# Exploring a minibinder for a HEPN AbiU2-like protein

The surface this binder covers is largely helical, with loops at its edges, and mixes exposed tyrosines and aliphatic side chains with acidic and basic residues. It belongs to a HEPN AbiU2-like domain-containing protein from Bacillales, and the sequence here may be a single domain of that protein. The 68-residue minibinder lays two helices across it.

Target sequence: MKTLNDHFNDEVEKINSLEGVNHQFLSINLTAINDIFGYIFSLNYLKNKAETKNYFGSEFEITFSLLLESFYALITGQCRSALLLLRAAQEANFKFVLEKERGVMLNDNPTLEFKKLNFRFSETKTQFIKDLKKCLDENEFSEYYRSVERNLTLYNRLSVVSHSVSKSTPITNVEYFSSLRNDTIMDKDKYFKLFHDVFDNIFLLNYFLIRESLIYWDSYNLQDLLRIMYGKKRTNSLIKIVKKDKISS

Starting binder: SEQERQNKISRFKRLVARYNYDYLIVQKKIDDNEGKLTPEELQELQDDLEAIVYFKKMALDIIAKLEA

Computed backbone of the complex, before any changes:
Amino acid sequence: MKTLNDHFNDEVEKINSLEGVNHQFLSINLTAINDIFGYIFSLNYLKNKAETKNYFGSEFEITFSLLLESFYALITGQCRSALLLLRAAQEANFKFVLEKERGVMLNDNPTLEFKKLNFRFSETKTQFIKDLKKCLDENEFSEYYRSVERNLTLYNRLSVVSHSVSKSTPITNVEYFSSLRNDTIMDKDKYFKLFHDVFDNIFLLNYFLIRESLIYWDSYNLQDLLRIMYGKKRTNSLIKIVKKDKISS
Amino acid sequence: SEQERQNKISRFKRLVARYNYDYLIVQKKIDDNEGKLTPEELQELQDDLEAIVYFKKMALDIIAKLEA
Repeated sequence: MKTLNDHFNDEVEKINSLEGVNHQFLSINLTAINDIFGYIFSLNYLKNKAETKNYFGSEFEITFSLLLESFYALITGQCRSALLLLRAAQEANFKFVLEKERGVMLNDNPTLEFKKLNFRFSETKTQFIKDLKKCLDENEFSEYYRSVERNLTLYNRLSVVSHSVSKSTPITNVEYFSSLRNDTIMDKDKYFKLFHDVFDNIFLLNYFLIRESLIYWDSYNLQDLLRIMYGKKRTNSLIKIVKKDKISS
Repeated sequence: SEQERQNKISRFKRLVARYNYDYLIVQKKIDDNEGKLTPEELQELQDDLEAIVYFKKMALDIIAKLEA
């Protein structure tokens, strides 16, 4: 019987077979790319698992499609395009998580009122925190609140890099079709750290969204999933957040 | 502790609220698309409704045990 990690490794091998992959780029950056794919694999697992799939529904399809498109742009060596798609995925995900939390709260208490959202991401973050306080203890779920705060920080970093006129931009410009898919990453550590951190933040927001359904999970099964993306210490911390009020009697 | 028990009751009640909402959303998809779904698409949505009912019942059973 295949383990979850065995299934992950099978999916990693399929990446090498995708049409259009820049094999030299993939080979040079393999560890960073596989780490990022771990988040896609894990989100796909959650959106298809019986206990959690209904949290995601069709409303998540746009987010997941953009994550796939971003990842594909990355592995084809189109590094600027990958970041633009990632920012779009981040926007879609943030709205998705907030609207899902609000929908549940309104269904439970129809007299609740929520401020109409605008297009300013900083105002959306502030409103997200205010809305979570209606149903979720800030001390108990401090990591969720910090993930919401961090989402704005990462969005601003993506915006700076995506608009590309700054000398701090880690990617050179494509000069003509002959250099397409041969993007040069001037600062590999900065580029891949940003990419990874945004995927991590997107995953964590969904992890906290589905928190109640995770109570049913066997801790070893949840550990197996989280170990795809995280080391032992971080895995145990994330499990503890959702299971710390275990039934004692 | 009693506070830990009450916190768990609250968390499972939120899960029930989540399943109530999910049920309404899936049922609305069925209702809004009456006559437009293939038999396979309809069966998938009906299976989703059954899964939601099943998980909601599990959550309600846990709440009852915690409140006993």

All interfaces here are computer models, and their effects on binding are predicted rather than measured. Each round makes substitutions in the baseline, the best design so far.

## Round 1: Phe12Tyr + Phe55Ile

The binder's Phe12, on helix 1, packs against the target's Ile215 and Tyr216. Its Phe55, on helix 2, rests on target Ala50 and Glu51 and hydrogen-bonds through its backbone to Tyr216. What happens when one ring gains a hydroxyl and the other becomes a branched chain?

Predicted affinity decreases sharply. No reliable binding arrangement emerges, so there are no new contacts to inspect, and either substitution could be responsible. The starting design remains the baseline.

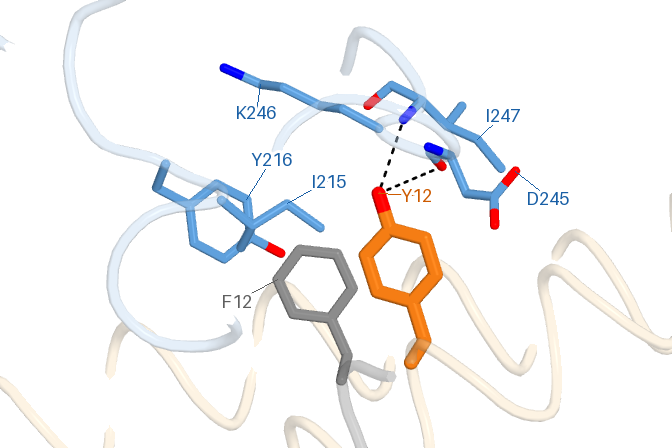
Phe12Tyr near target Ile215, Tyr216 and Asp245 to Ile247, with the old side chain gray, the new one orange and target residues blue. Only one of the repeated predictions is pictured each time, with dashes for its possible hydrogen bonds; some don't hold up in repeat predictions, and the text doesn't count them.

## Round 2: Met58Lys

Met58, on the binder's second helix, lies against target Tyr216. How does a charged side chain fare there?

The substitution is predicted to be harmless but brings no gain, so it is not kept. Lys58 also lies against Tyr216, its hydrocarbon stem probably standing in for methionine.

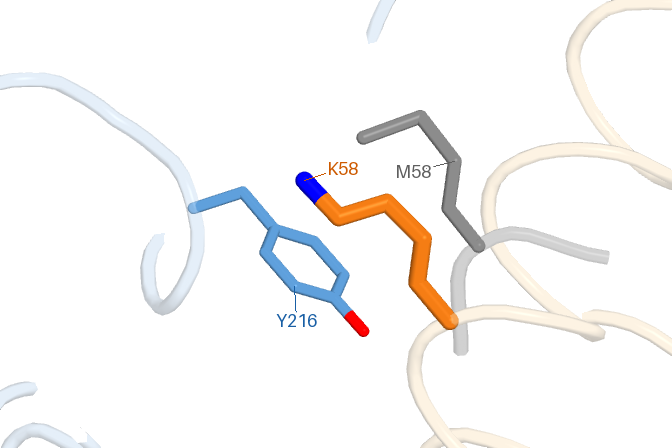
Met58Lys beside target Tyr216.

## Round 3: Tyr21Trp

On helix 1, the binder's Tyr21 covers target Lys100, Gly103, Val104 and Asn107. What does a larger ring system do?

It is predicted to strengthen binding, and Trp21 enters the baseline. The indole sits on target Gly103 and Leu106. Because glycine has no side chain, it may leave a flat patch that suits a broad ring. Salt bridges also rearrange: binder Arg11 takes over target Glu212 from Arg14, which turns to target Glu101.

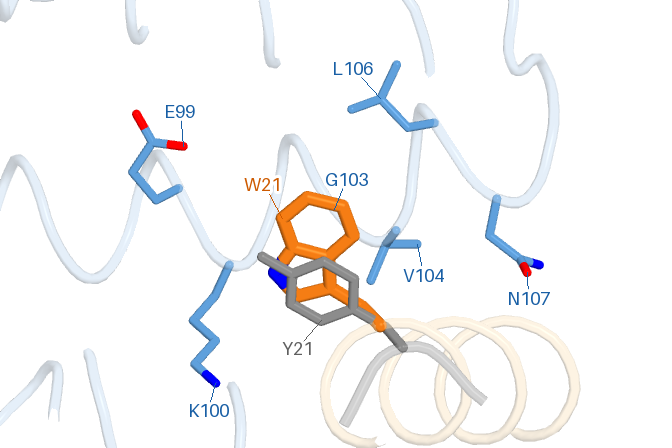
Tyr21Trp among target Lys100, Gly103, Val104, Leu106 and Asn107.

## Round 4: Arg18Lys

The binder's Arg18, on helix 1, packs against target Tyr55 and Val104 and forms a salt bridge with Glu101. How does lysine compare?

This variant is expected to be a much weaker binder and is dropped. It has no dependable modelled position on the target. Lysine keeps the charge, so arginine's reach and its flat, hydrogen-bonding guanidinium group may be what matter.

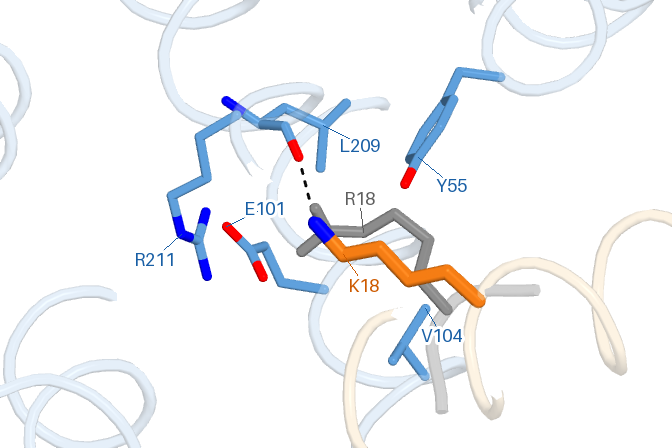
Arg18Lys near target Tyr55, Glu101, Val104, Leu209 and Arg211.

## Round 5: Asn7His + Asp22Phe

On the binder's first helix, Asn7 touches target Glu140, while Asp22 forms a salt bridge with target Lys100. What follows when both become rings?

Predicted affinity increases greatly, and both substitutions join the baseline. The binder shifts on the target, with His7 hydrogen-bonding to target Asp245 and Phe22 packing against target Asn54 and Tyr55. Binder Arg11 also gains contacts with target Ile215 and the backbone of Val242. The new packing plausibly outweighs the lost salt bridge, but this round cannot divide the credit.

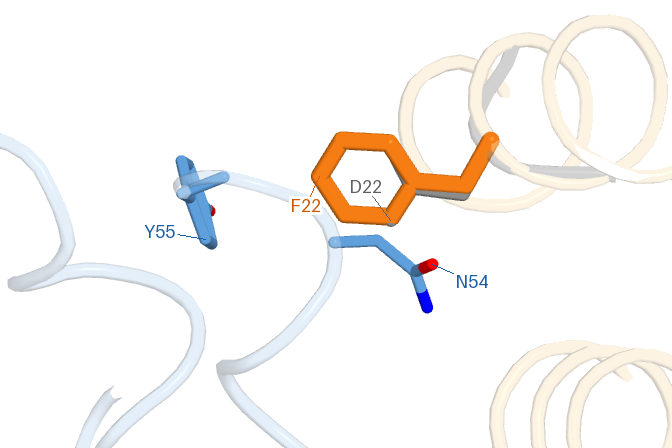
Asp22Phe beside target Asn54 and Tyr55, with the old binder laid onto the new pose.

## Round 6: Asp48Glu

Asp48, on the binder's second helix, packs against target Lys53 and forms a salt bridge with it. What does an extra methylene change?

It is predicted to destabilize the complex severely, so Asp48 stays. Glu48 keeps both interactions, and the local contacts therefore do not explain the result. Elsewhere, binder Tyr19 loses target Tyr216 and binder Arg18 approaches the like-charged target Arg211, hinting that the longer chain disturbs the wider fit.

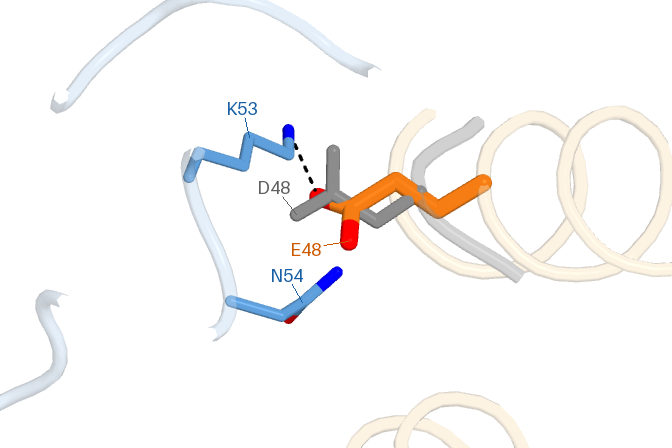
Asp48Glu beside target Lys53 and Asn54.

## Round 7: Leu15Ala

The binder's Leu15, on helix 1, nestles against target Glu212 and Tyr216. How does the interface respond to a methyl group in its place?

The substitution is predicted to be very harmful and is discarded. Ala15 still touches both residues but probably fills the space less well. Binder Arg18 also loses a salt bridge to target Asp108, and binder Phe55 stops packing on Tyr216.

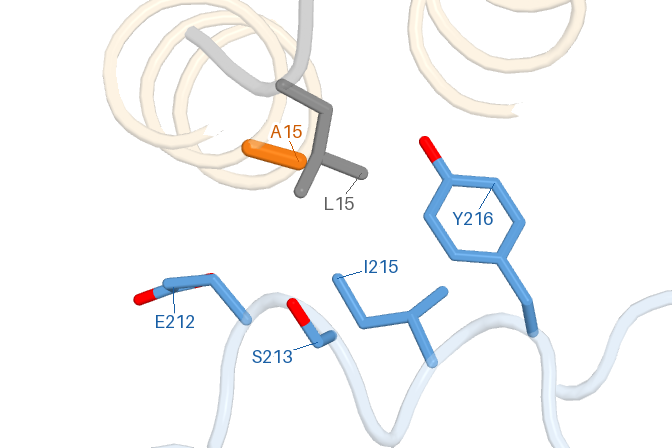
Leu15Ala near target Glu212, Ser213, Ile215 and Tyr216.

## Round 8: Leu15Ile + Asp48Val

In the baseline, binder Leu15 meets target Glu212 and Tyr216, and binder Asp48 pairs with target Lys53. What do β-branched side chains do at these positions?

Together they are predicted to weaken binding greatly, leaving the baseline unchanged. The model finds no convincing complex. Valine cannot form the salt bridge, and isoleucine branches closer to the backbone than leucine does; either difference could contribute.

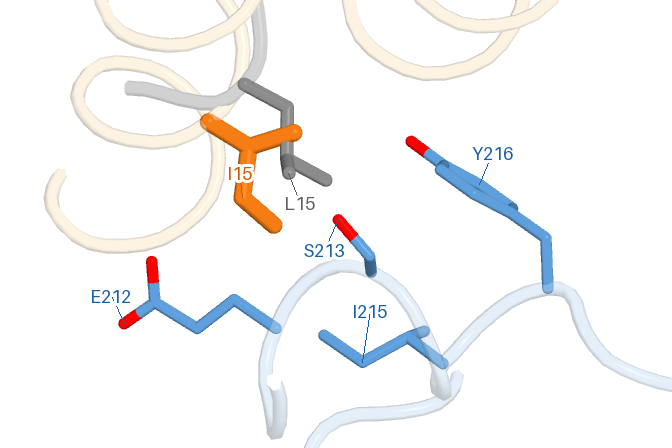
Leu15Ile near target Glu212, Ser213, Ile215 and Tyr216.

## Round 9: Phe55Tyr

The binder's Phe55 now packs against target Ala50, Glu51 and Tyr216, with a backbone hydrogen bond to the last. What difference does a hydroxyl make?

Predicted affinity decreases steeply, so phenylalanine is retained. The new tyrosine keeps Ala50 and Glu51 but loses Tyr216. Binder Tyr19 also loses its hydrogen bonds to target Ser213 and the Glu51 backbone. The site appears to be closely matched to phenylalanine's shape.

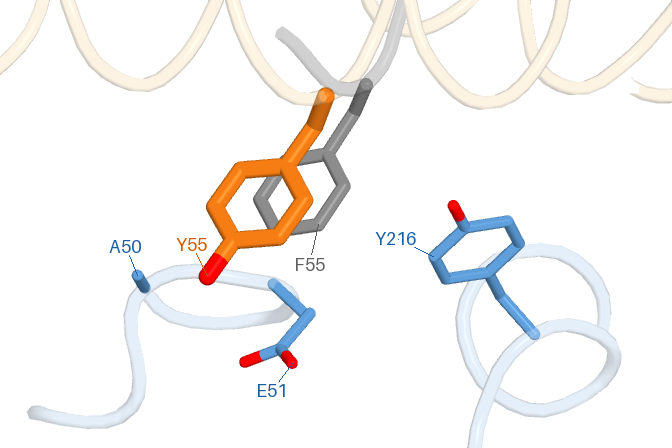
Phe55Tyr among target Ala50, Glu51 and Tyr216.

## Round 10: Phe22Met + Phe55Tyr

Binder Phe22 rests on the target's Asn54 and Tyr55, and binder Phe55 spans target Ala50, Glu51 and Tyr216. How does a flexible methionine at 22 combine with tyrosine at 55?

The pair is expected to give a far weaker binder, with no trustworthy pose, and is set aside. Phe55Tyr alone already carries a large predicted penalty, so this says little about methionine except that it offers no rescue.

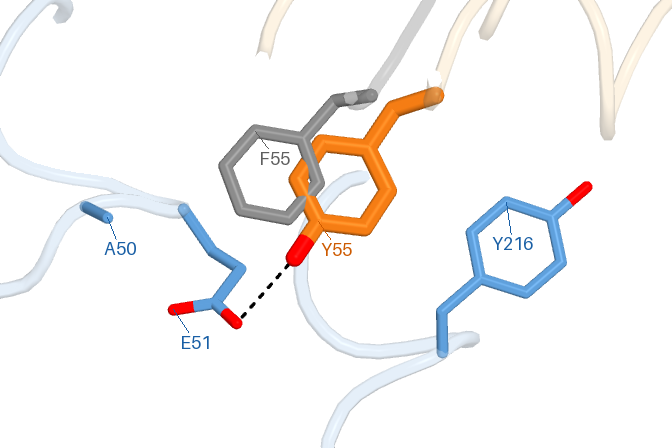
Phe55Tyr near target Ala50, Glu51 and Tyr216.

## Round 11: Phe22His + Phe55Met

The same binder rings are in play, Phe22 on target Asn54 and Tyr55, and Phe55 on target Ala50, Glu51 and Tyr216. What if they become histidine and methionine?

The combination is predicted to destabilize the complex greatly and is not adopted. His22 keeps both neighbors, but Met55 touches only Glu51. The binder shifts, and its Arg11 loses the salt bridge to target Asp245. The reduced packing casts suspicion on position 55, although the substitutions are not separated.

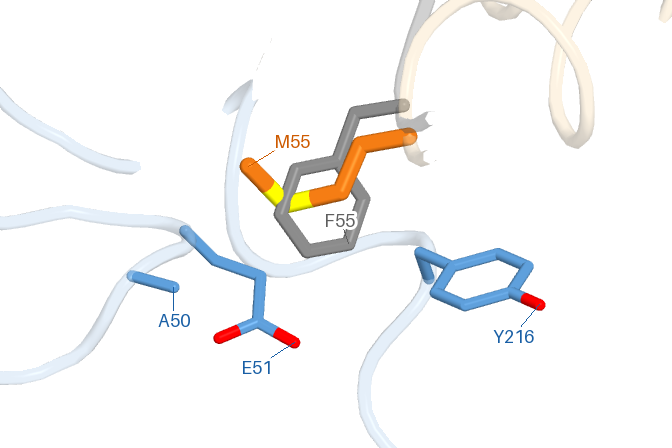
Phe55Met near target Ala50, Glu51 and Tyr216.

## Round 12: His7Arg + Ala59Phe

Binder His7 hydrogen-bonds to target Asp245, while Ala59, on helix 2, only grazes target Tyr216. How do larger side chains fare?

They are predicted to weaken binding, and neither is kept. Arg7 finds no stable partner. Phe59 does pack on Tyr216, but binder Leu15 loses that residue and binder Phe12 loses target Ile215. The added ring may displace existing packing, or the missing histidine contact may be the cost.

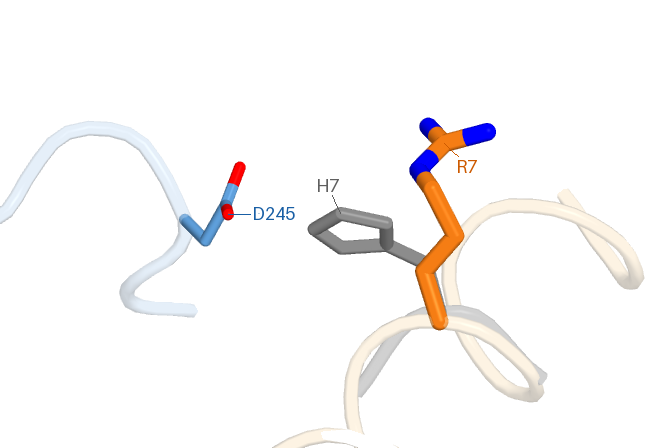
His7Arg near target Asp245.

## Round 13: Ala17Lys

The binder's Ala17, on helix 1, hydrogen-bonds through its backbone to target Asn107. What does a long, basic side chain do here?

The substitution is predicted to be helpful, and Lys17 joins the baseline. It preserves that bond and adds one to the backbone of target Asp108, which alanine's methyl group cannot offer. Binder Arg18 also gains a salt bridge with target Glu212, and both additions may contribute.

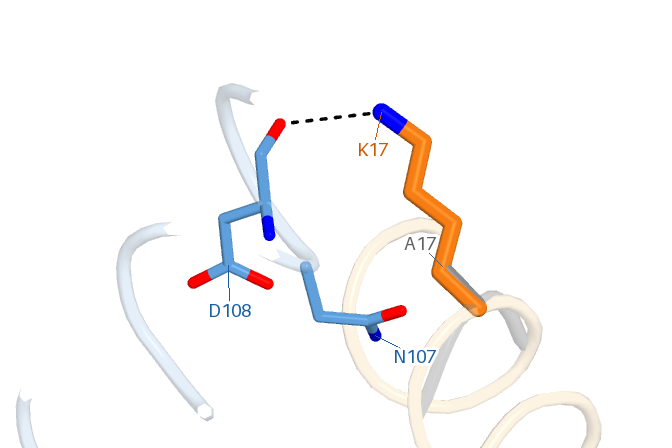
Ala17Lys beside target Asn107 and Asp108.

## Round 14: Phe22Val

Binder Phe22 covers the target's Asn54 and Tyr55. What happens with a smaller hydrophobic residue?

Predicted affinity decreases drastically, and Phe22 stays. No credible docked arrangement is found. Valine probably cannot reproduce the ring's broad packing, and its β-branch is also less suited to a helix.

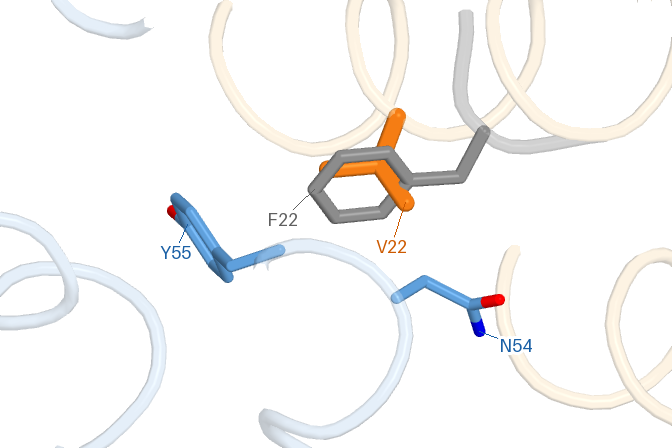
Phe22Val near target Asn54 and Tyr55.

## Round 15: His7Lys + Asp48Gln

Binder His7 now packs against target Asp245 and Lys246, and binder Asp48 holds its salt bridge to target Lys53. What follows from adding a positive charge at one site and removing a negative charge at the other?

The pair is predicted to be highly harmful and is rejected. Lys7 makes no lasting contact, and Gln48 merely brushes target Lys53 and Asn54. Both sites lose interactions, so neither can take the blame alone.

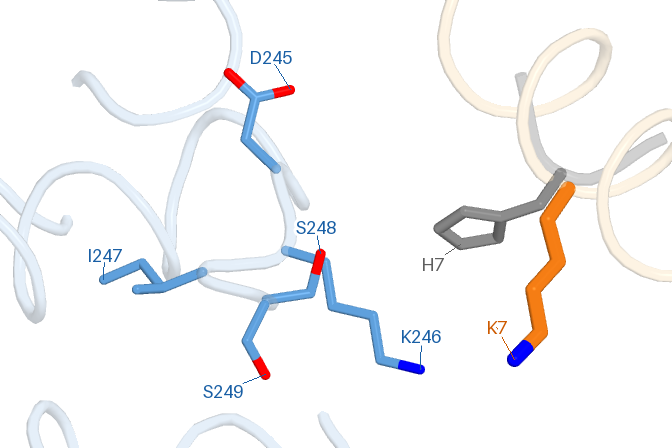
His7Lys near the target stretch from Asp245 to Ser249.

## Round 16: Phe12Glu

The binder's Phe12 packs against target Ile215. How does an acidic side chain behave there?

The variant is expected to be a weaker binder, so Phe12 remains. Glu12 packs against and hydrogen-bonds to target Tyr216 but gives up Ile215. Binder Arg11 also loses its hydrogen bonds to the target backbone at Arg211 and Glu212. The new polar contact apparently does not repay these losses.

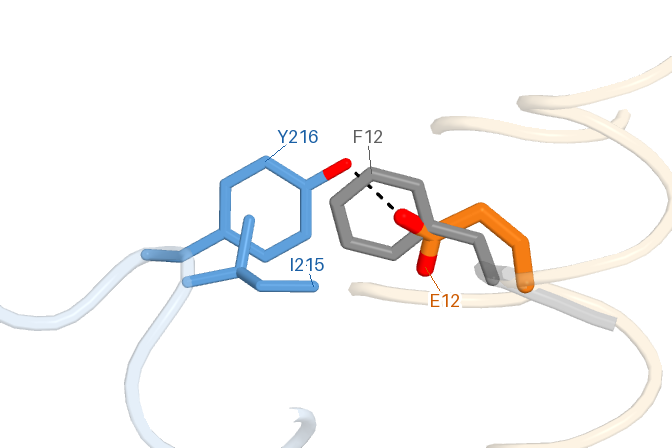
Phe12Glu near target Ile215 and Tyr216.

## The resulting design

The best design is the baseline from round 13, carrying Asn7His + Ala17Lys + Tyr21Trp + Asp22Phe. Its interface is modelled with confidence, and it is expected to be a much stronger binder than the starting design.

Final binder: SEQERQHKISRFKRLVKRYNWFYLIVQKKIDDNEGKLTPEELQELQDDLEAIVYFKKMALDIIAKLEA

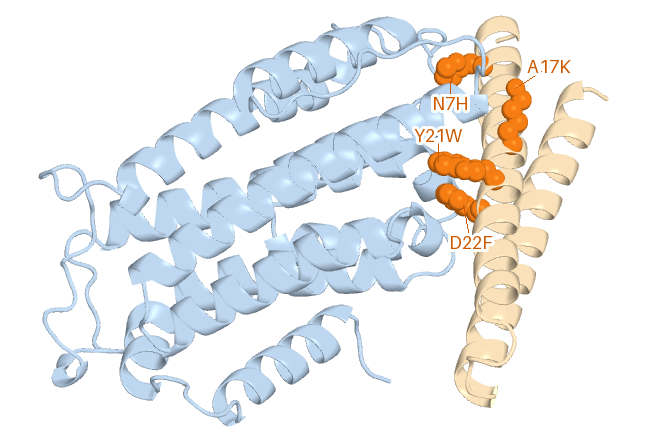
The whole final complex, with the target pale blue, the binder pale orange and side chains that differ from the start as orange spheres.

## What this target wants

The predictions favor closely fitted hydrophobic side chains. Binder Phe12 covers target Ile215, while Leu15, Tyr19 and Phe55 gather around target Tyr216. Position 58 also touches that tyrosine and accepts methionine or lysine. Broad rings suit the end of the helix 1 interface, with Trp21 over target Gly103, Val104 and Asn107, and Phe22 against target Asn54 and Tyr55.

Around this packing, the predictions favor particular polar residues. Binder Arg18 reaches target Tyr55, Asp108 and Glu212, Lys17 bonds to the Asp108 backbone, and Asp48 pairs with target Lys53. Binder Arg11 and Arg14, never varied, form salt bridges with target Asp245 and Glu212, respectively. His7 sits against target Asp245 and Lys246, though its contribution is never isolated.

The models argue against shrinking Leu15 or Phe22, or putting an acid at position 12. Long basic side chains at 7 and a ring at 59 look unpromising, but appear only in paired substitutions. Chemical similarity is no safeguard here: Arg18Lys, Asp48Glu and Phe55Tyr are each predicted to weaken binding greatly.